# Minibinder substitutions against a DUF4189 domain-containing protein

The target was a DUF4189 domain-containing protein.

Target sequence: MADFKPLRGNPAFVTLTLLFAALLVANNANAEGRCPAGQYPIGDQGVGGCAPIPGAGGSARGAEPAGQWHKTWGAIASSPSTNEAGVATGRATKEDAERVALEGCGMRAARDCRILIAYRNQCAAWVVPQSQGNGARGGVASGQDLKEAIAQAQKICVDPAGTQCKVAYSACSEPVYEAF

Starting binder sequence: QKPFDEKVGKLLIDELAKDGDVDIFLTFKVKDEKAAKEVVKLFKELLKEHGLDEKKMKVKAMFDPKKGILVIGMEESEKSNKVFAKLVKEIRK

All structures and binding outcomes here were predicted by computation, and none was measured.

## The pairing strand and first helix

D23G with V39F made predicted binding much weaker than for the starting design. Asp23, on the binder's first strand, had paired its backbone with target Lys71 and formed a salt bridge with target Arg120, while binder Val39 grazed target Ala63. Glycine may have cost both charge and strand rigidity, but the variant could not be placed reliably, leaving the cause open.

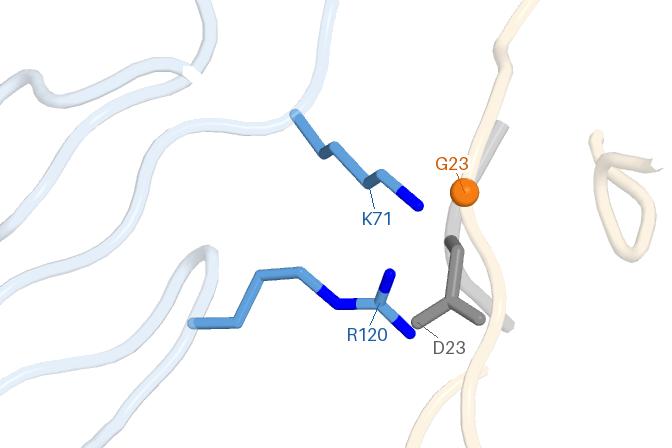
D23G near target Lys71 and Arg120, with the old side chain in gray, the new in orange and target residues in blue. Each close-up shows one of several predicted models, with close polar atoms joined by dashes; some don't hold up in repeat predictions, and the text doesn't count them.

A17K with D23E improved the modelled interface and became the current lead. Binder Ala17 had made no stable contact, whereas Lys17 lay against target Asn121 and Pro175, hydrogen-bonded to the Gln144 backbone and formed a salt bridge with Glu174. Binder Glu23 kept the backbone pairing and bridged to target Lys71 as well as Arg120. Either long side chain could have helped by reaching an opposite charge.

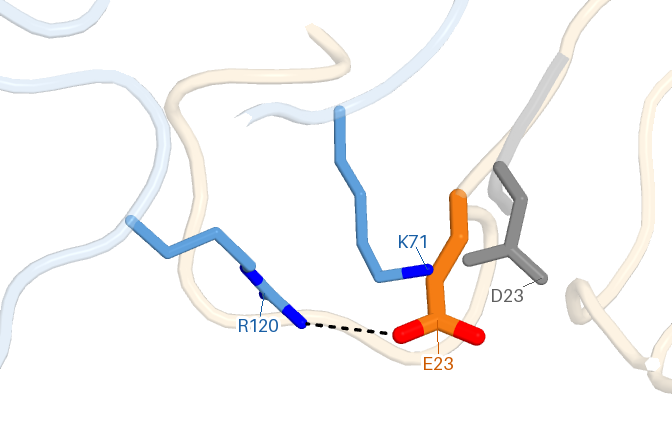
D23E beside target Lys71 and Arg120.

Adding I13V and T27S strengthened predicted binding, and both were carried forward. Binder Val13 kept isoleucine's contact with target Pro175 but gave up Trp69. Binder Ser27 preserved threonine's hydrogen bonds to the target backbone at Ala66 and Gly67 and also met Trp69. The smaller side chains may have let the binder settle differently, since its Asp19 also engaged target Arg120.

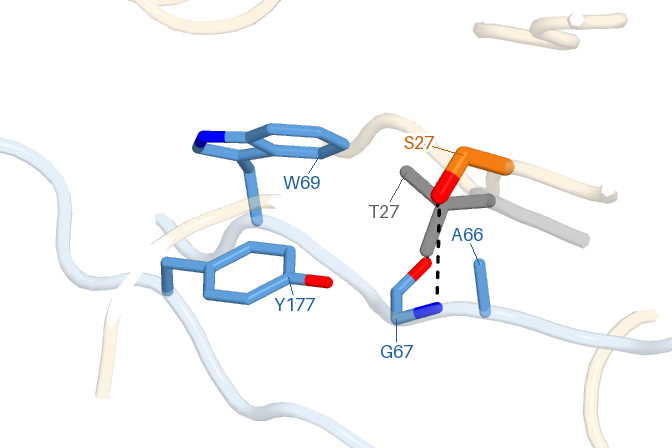
T27S among target Ala66, Gly67, Trp69 and Tyr177.

F25Q with K66N was predicted to impair binding severely. Binder Gln25 still paired with and rested against target Trp69, but binder Pro3 and Leu12 lost that ring. Binder Asn66 lost lysine's faint contacts with target Leu23 and Val25. A polar amide was probably a poorer partner for tryptophan than a phenyl ring, although F25Q was not tested alone.

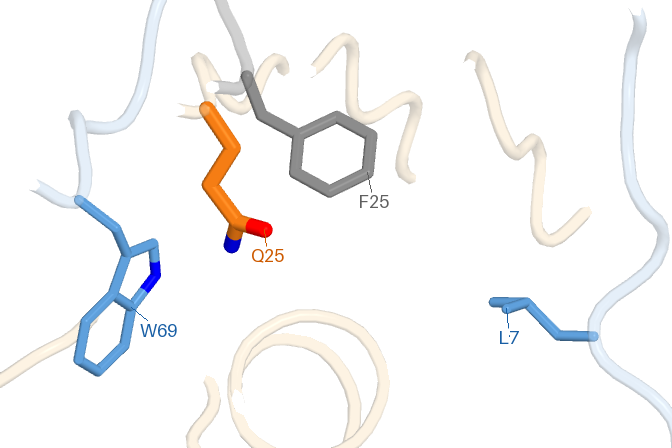
F25Q with target Leu7 and Trp69.

With E15N and E23L, the modelled interface deteriorated sharply. Binder position 15 had no stable target contact before or after. Binder Leu23 only brushed target Lys71 and could form neither of glutamate's salt bridges. Lost charge pairing was the likelier cause, even though binder Asp21 picked up a bridge to target Arg120.

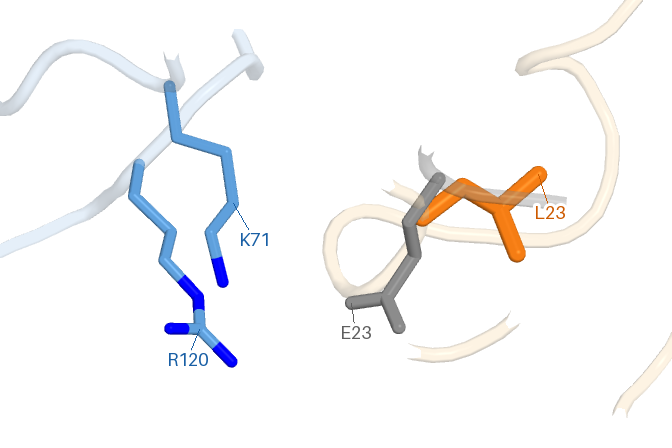
E23L beside target Lys71 and Arg120.

L16F with V39F was expected to hurt binding greatly. Binder Leu16 had nestled against target Trp69 and Pro175, with a backbone hydrogen bond to Asn121, and Phe16 kept none of this. Binder Phe39, in the second helix, made fuller contact with target Ala63. Either bulky ring might have disturbed the fit, and V39F had now appeared in two much poorer variants.

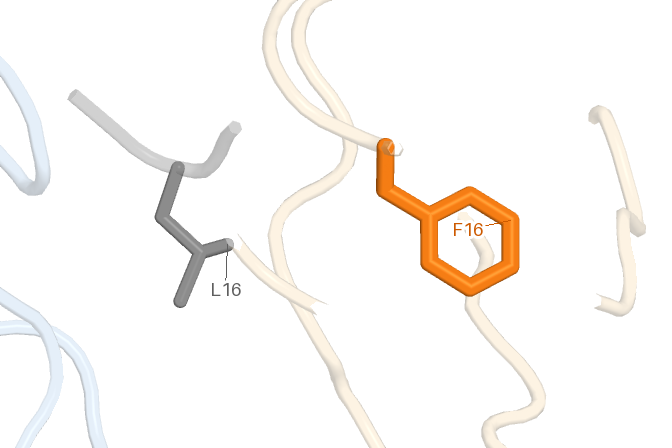
L16F, with the old binder laid onto the new pose and no target residue near enough to draw.

F4I with S27R left predicted binding far weaker. Binder Ile4 touched target Trp69 and Tyr177, where phenylalanine had only skimmed Tyr177, but binder Pro3 lost both. Binder Arg27 retained the backbone pairing while losing serine's side-chain hydrogen bond to target Gly67. Threonine had made that bond too, suggesting that a small hydroxyl side chain suited this site.

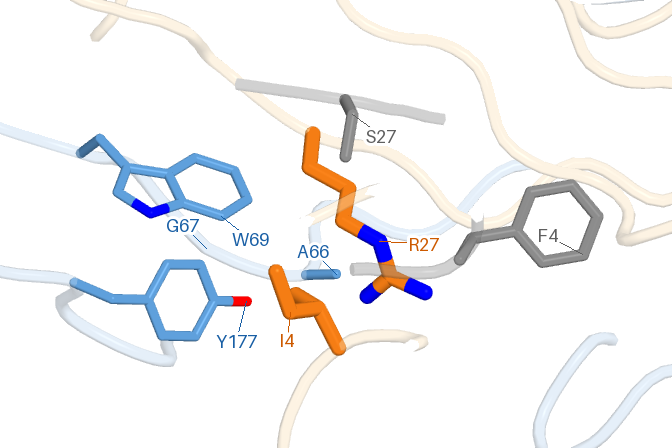
S27R and F4I with target Ala66, Gly67, Trp69 and Tyr177.

## Around target Arg120

D19N with I24R left predicted binding essentially unchanged, so the current lead stayed. Binder Asn19 gave up aspartate's salt bridge to target Arg120 but hydrogen-bonded to it and touched Gln122. Binder Arg24 gained a hydrogen bond to target Gln68, which isoleucine had scarcely reached. Gains and losses may have cancelled.

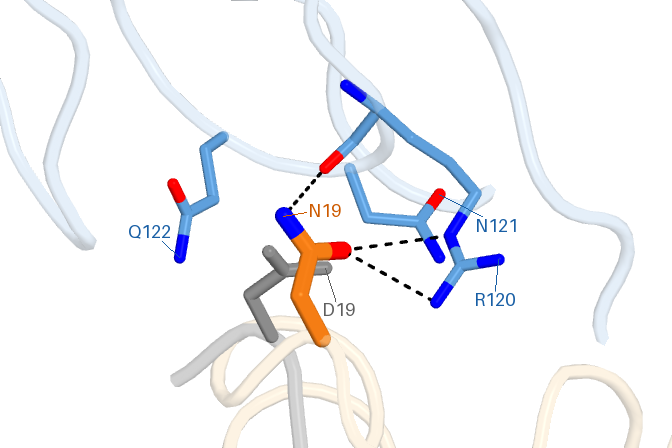
D19N near target Arg120, Asn121 and Gln122.

D14T with K17I was predicted to weaken binding greatly. Binder Asp14 had no lasting target contact, but Lys17 had engaged target Gln122, Gln144, Glu174 and Pro175. No dependable binding arrangement emerged for the variant. Isoleucine cannot replace the salt bridge to target Glu174, which offered a plausible but unproven explanation.

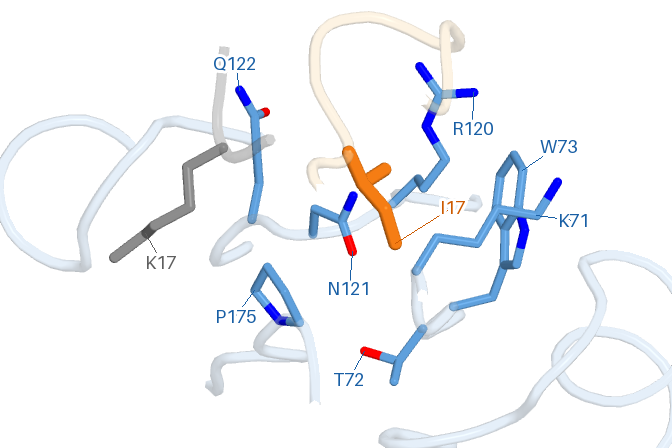
K17I laid onto the earlier design's pose, with target residues including Arg120, Asn121, Gln122 and Pro175.

The modelled interface deteriorated with E23D and F63A. Binder Asp23 kept both salt bridges but stopped packing against target Arg120, and binder Asp19 lost that residue too. Binder Phe63 had rested on target Phe4, whereas alanine only grazed target Leu23. Either the shorter acid or the missing ring could have been responsible.

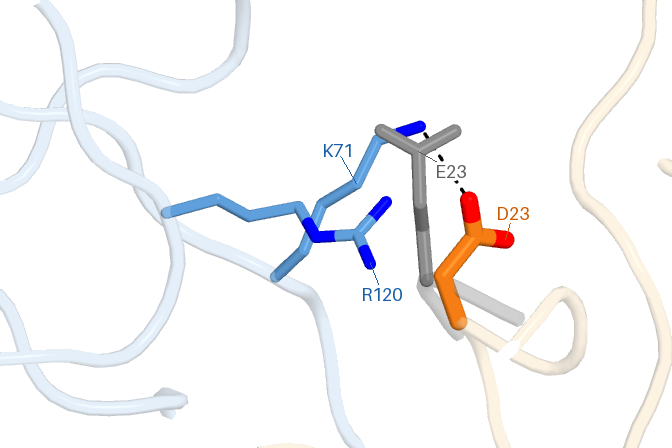
E23D beside target Lys71 and Arg120.

## The second strand and the binder's amino terminus

L11M with D64I made no appreciable difference to predicted binding and was not kept. Binder Met11 lost leucine's contact with target Leu7, and binder position 64 had no stable partner in either form. The contact with target Leu7 therefore seemed to contribute little.

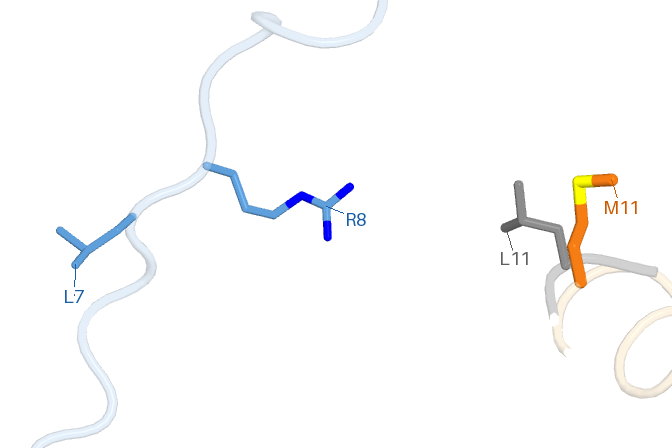
L11M near target Leu7 and Arg8.

Predicted binding fell steeply with Q1V and M62I. Binder Val1 kept glutamine's contact with target Ala179 and added Tyr177, while binder Ile62 lost methionine's contact with target Leu7. These local changes did not readily explain the drop. The binder also shifted, separating its Asp19 from target Arg120 and its Ser27 from target Trp69, which may have mattered more.

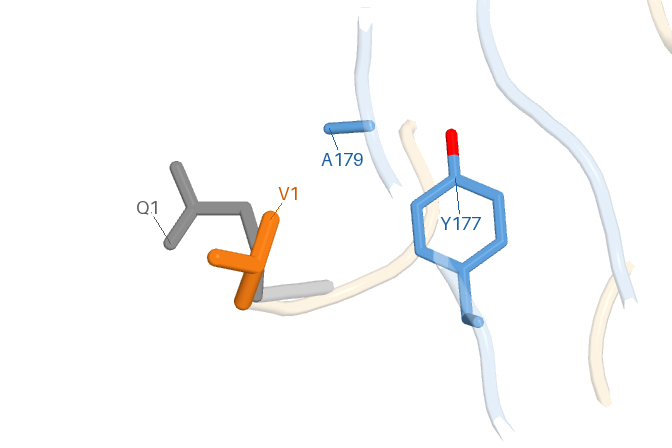
Q1V near target Tyr177 and Ala179, with the old binder laid onto the new pose.

## Along the paired strands and their flanks

F4V with F28L was expected to hurt binding. Binder position 4 still only skimmed target Tyr177, and binder Leu28 lay against target Glu64 and Pro65 as phenylalanine had. A flat ring may have covered proline better, but the unchanged partners left the cause uncertain.

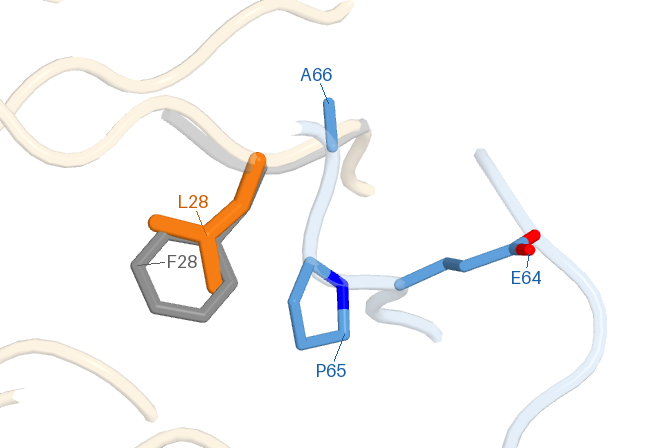
F28L near target Glu64, Pro65 and Ala66, with the old binder laid onto the new pose.

I24T with V30E was predicted to improve binding and became the current lead. Binder Thr24 replaced isoleucine's marginal contacts with hydrogen bonds to target Gln68 and the Trp69 backbone. Binder Glu30 kept valine's packing against target Ala63 and added a bond to its backbone. Binder Glu76 also reached target His70 and Lys71. Satisfying exposed polar groups probably helped, though neither substitution could be credited alone.

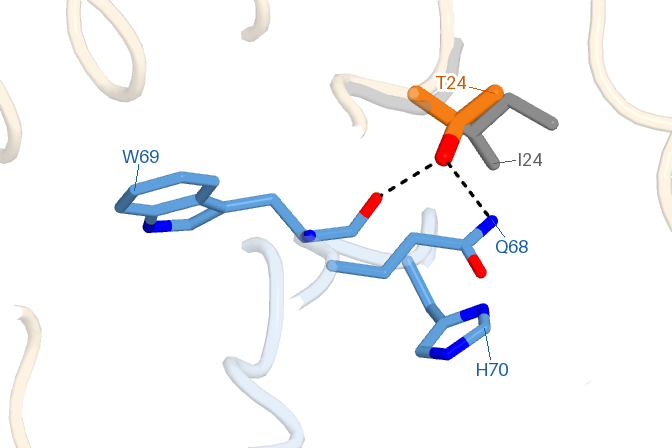
I24T near target Gln68, Trp69 and His70, with the old binder laid onto the new pose.

K18S with K60D gave much weaker predicted binding. Binder Lys18 had only brushed target Gln144, and binder Lys60 had no stable target partner, so the old contacts did not explain the result. The variant could not be positioned with confidence. Altered overall charge or a less stable binder fold was a possible cause.

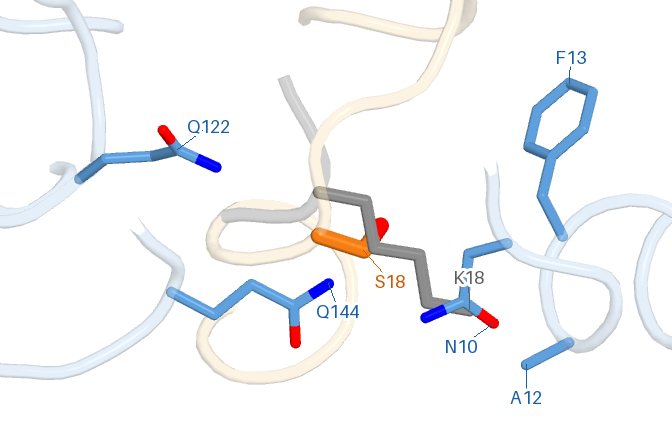
K18S laid onto the earlier design's pose, with target residues including Phe13, Gln122 and Gln144.

## The whole interface

The best design carried I13V, A17K, D23E, I24T, T27S and V30E. Its predicted binding was far stronger than the starting design's, and its interface was modelled with confidence.

Final binder sequence: QKPFDEKVGKLLVDELKKDGDVETFLSFKEKDEKAAKEVVKLFKELLKEHGLDEKKMKVKAMFDPKKGILVIGMEESEKSNKVFAKLVKEIRK

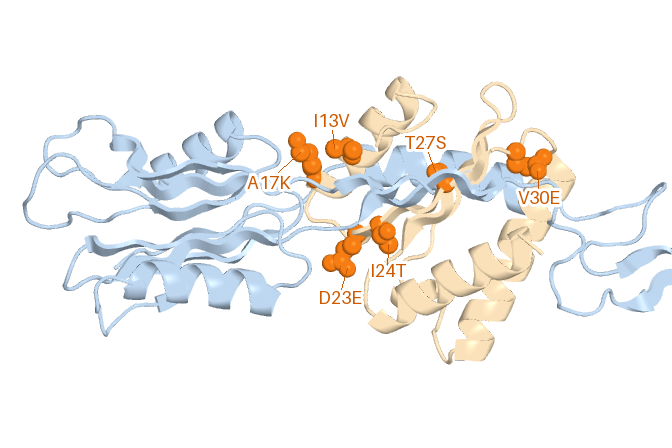
The final complex, with the target in pale blue, the binder in pale orange and side chains that differ from the start as orange spheres.

The predictions favored a binder strand paired with the target backbone from Glu64 to Trp69. Along the binder, they favored glutamate at 23 for target Lys71 and Arg120, small hydroxyl side chains at 24 and 27, phenylalanine at 25 and 28 for target Trp69 and Pro65, and glutamate at 30 for the target Ala63 backbone. On the binder's first helix, they favored modest aliphatic side chains at 13 and 16 and lysine at 17, near target Glu174 and Pro175.

Because substitutions came in pairs, these preferences remained inferences. The predictions argued against removing the binder's charge at 17 or 23, replacing its rings at 25 or 28, and adding bulk at 16, 27 or 39. They also suggested caution at binder positions such as 18 and 60, where little target contact was no guarantee that substitution would be tolerated.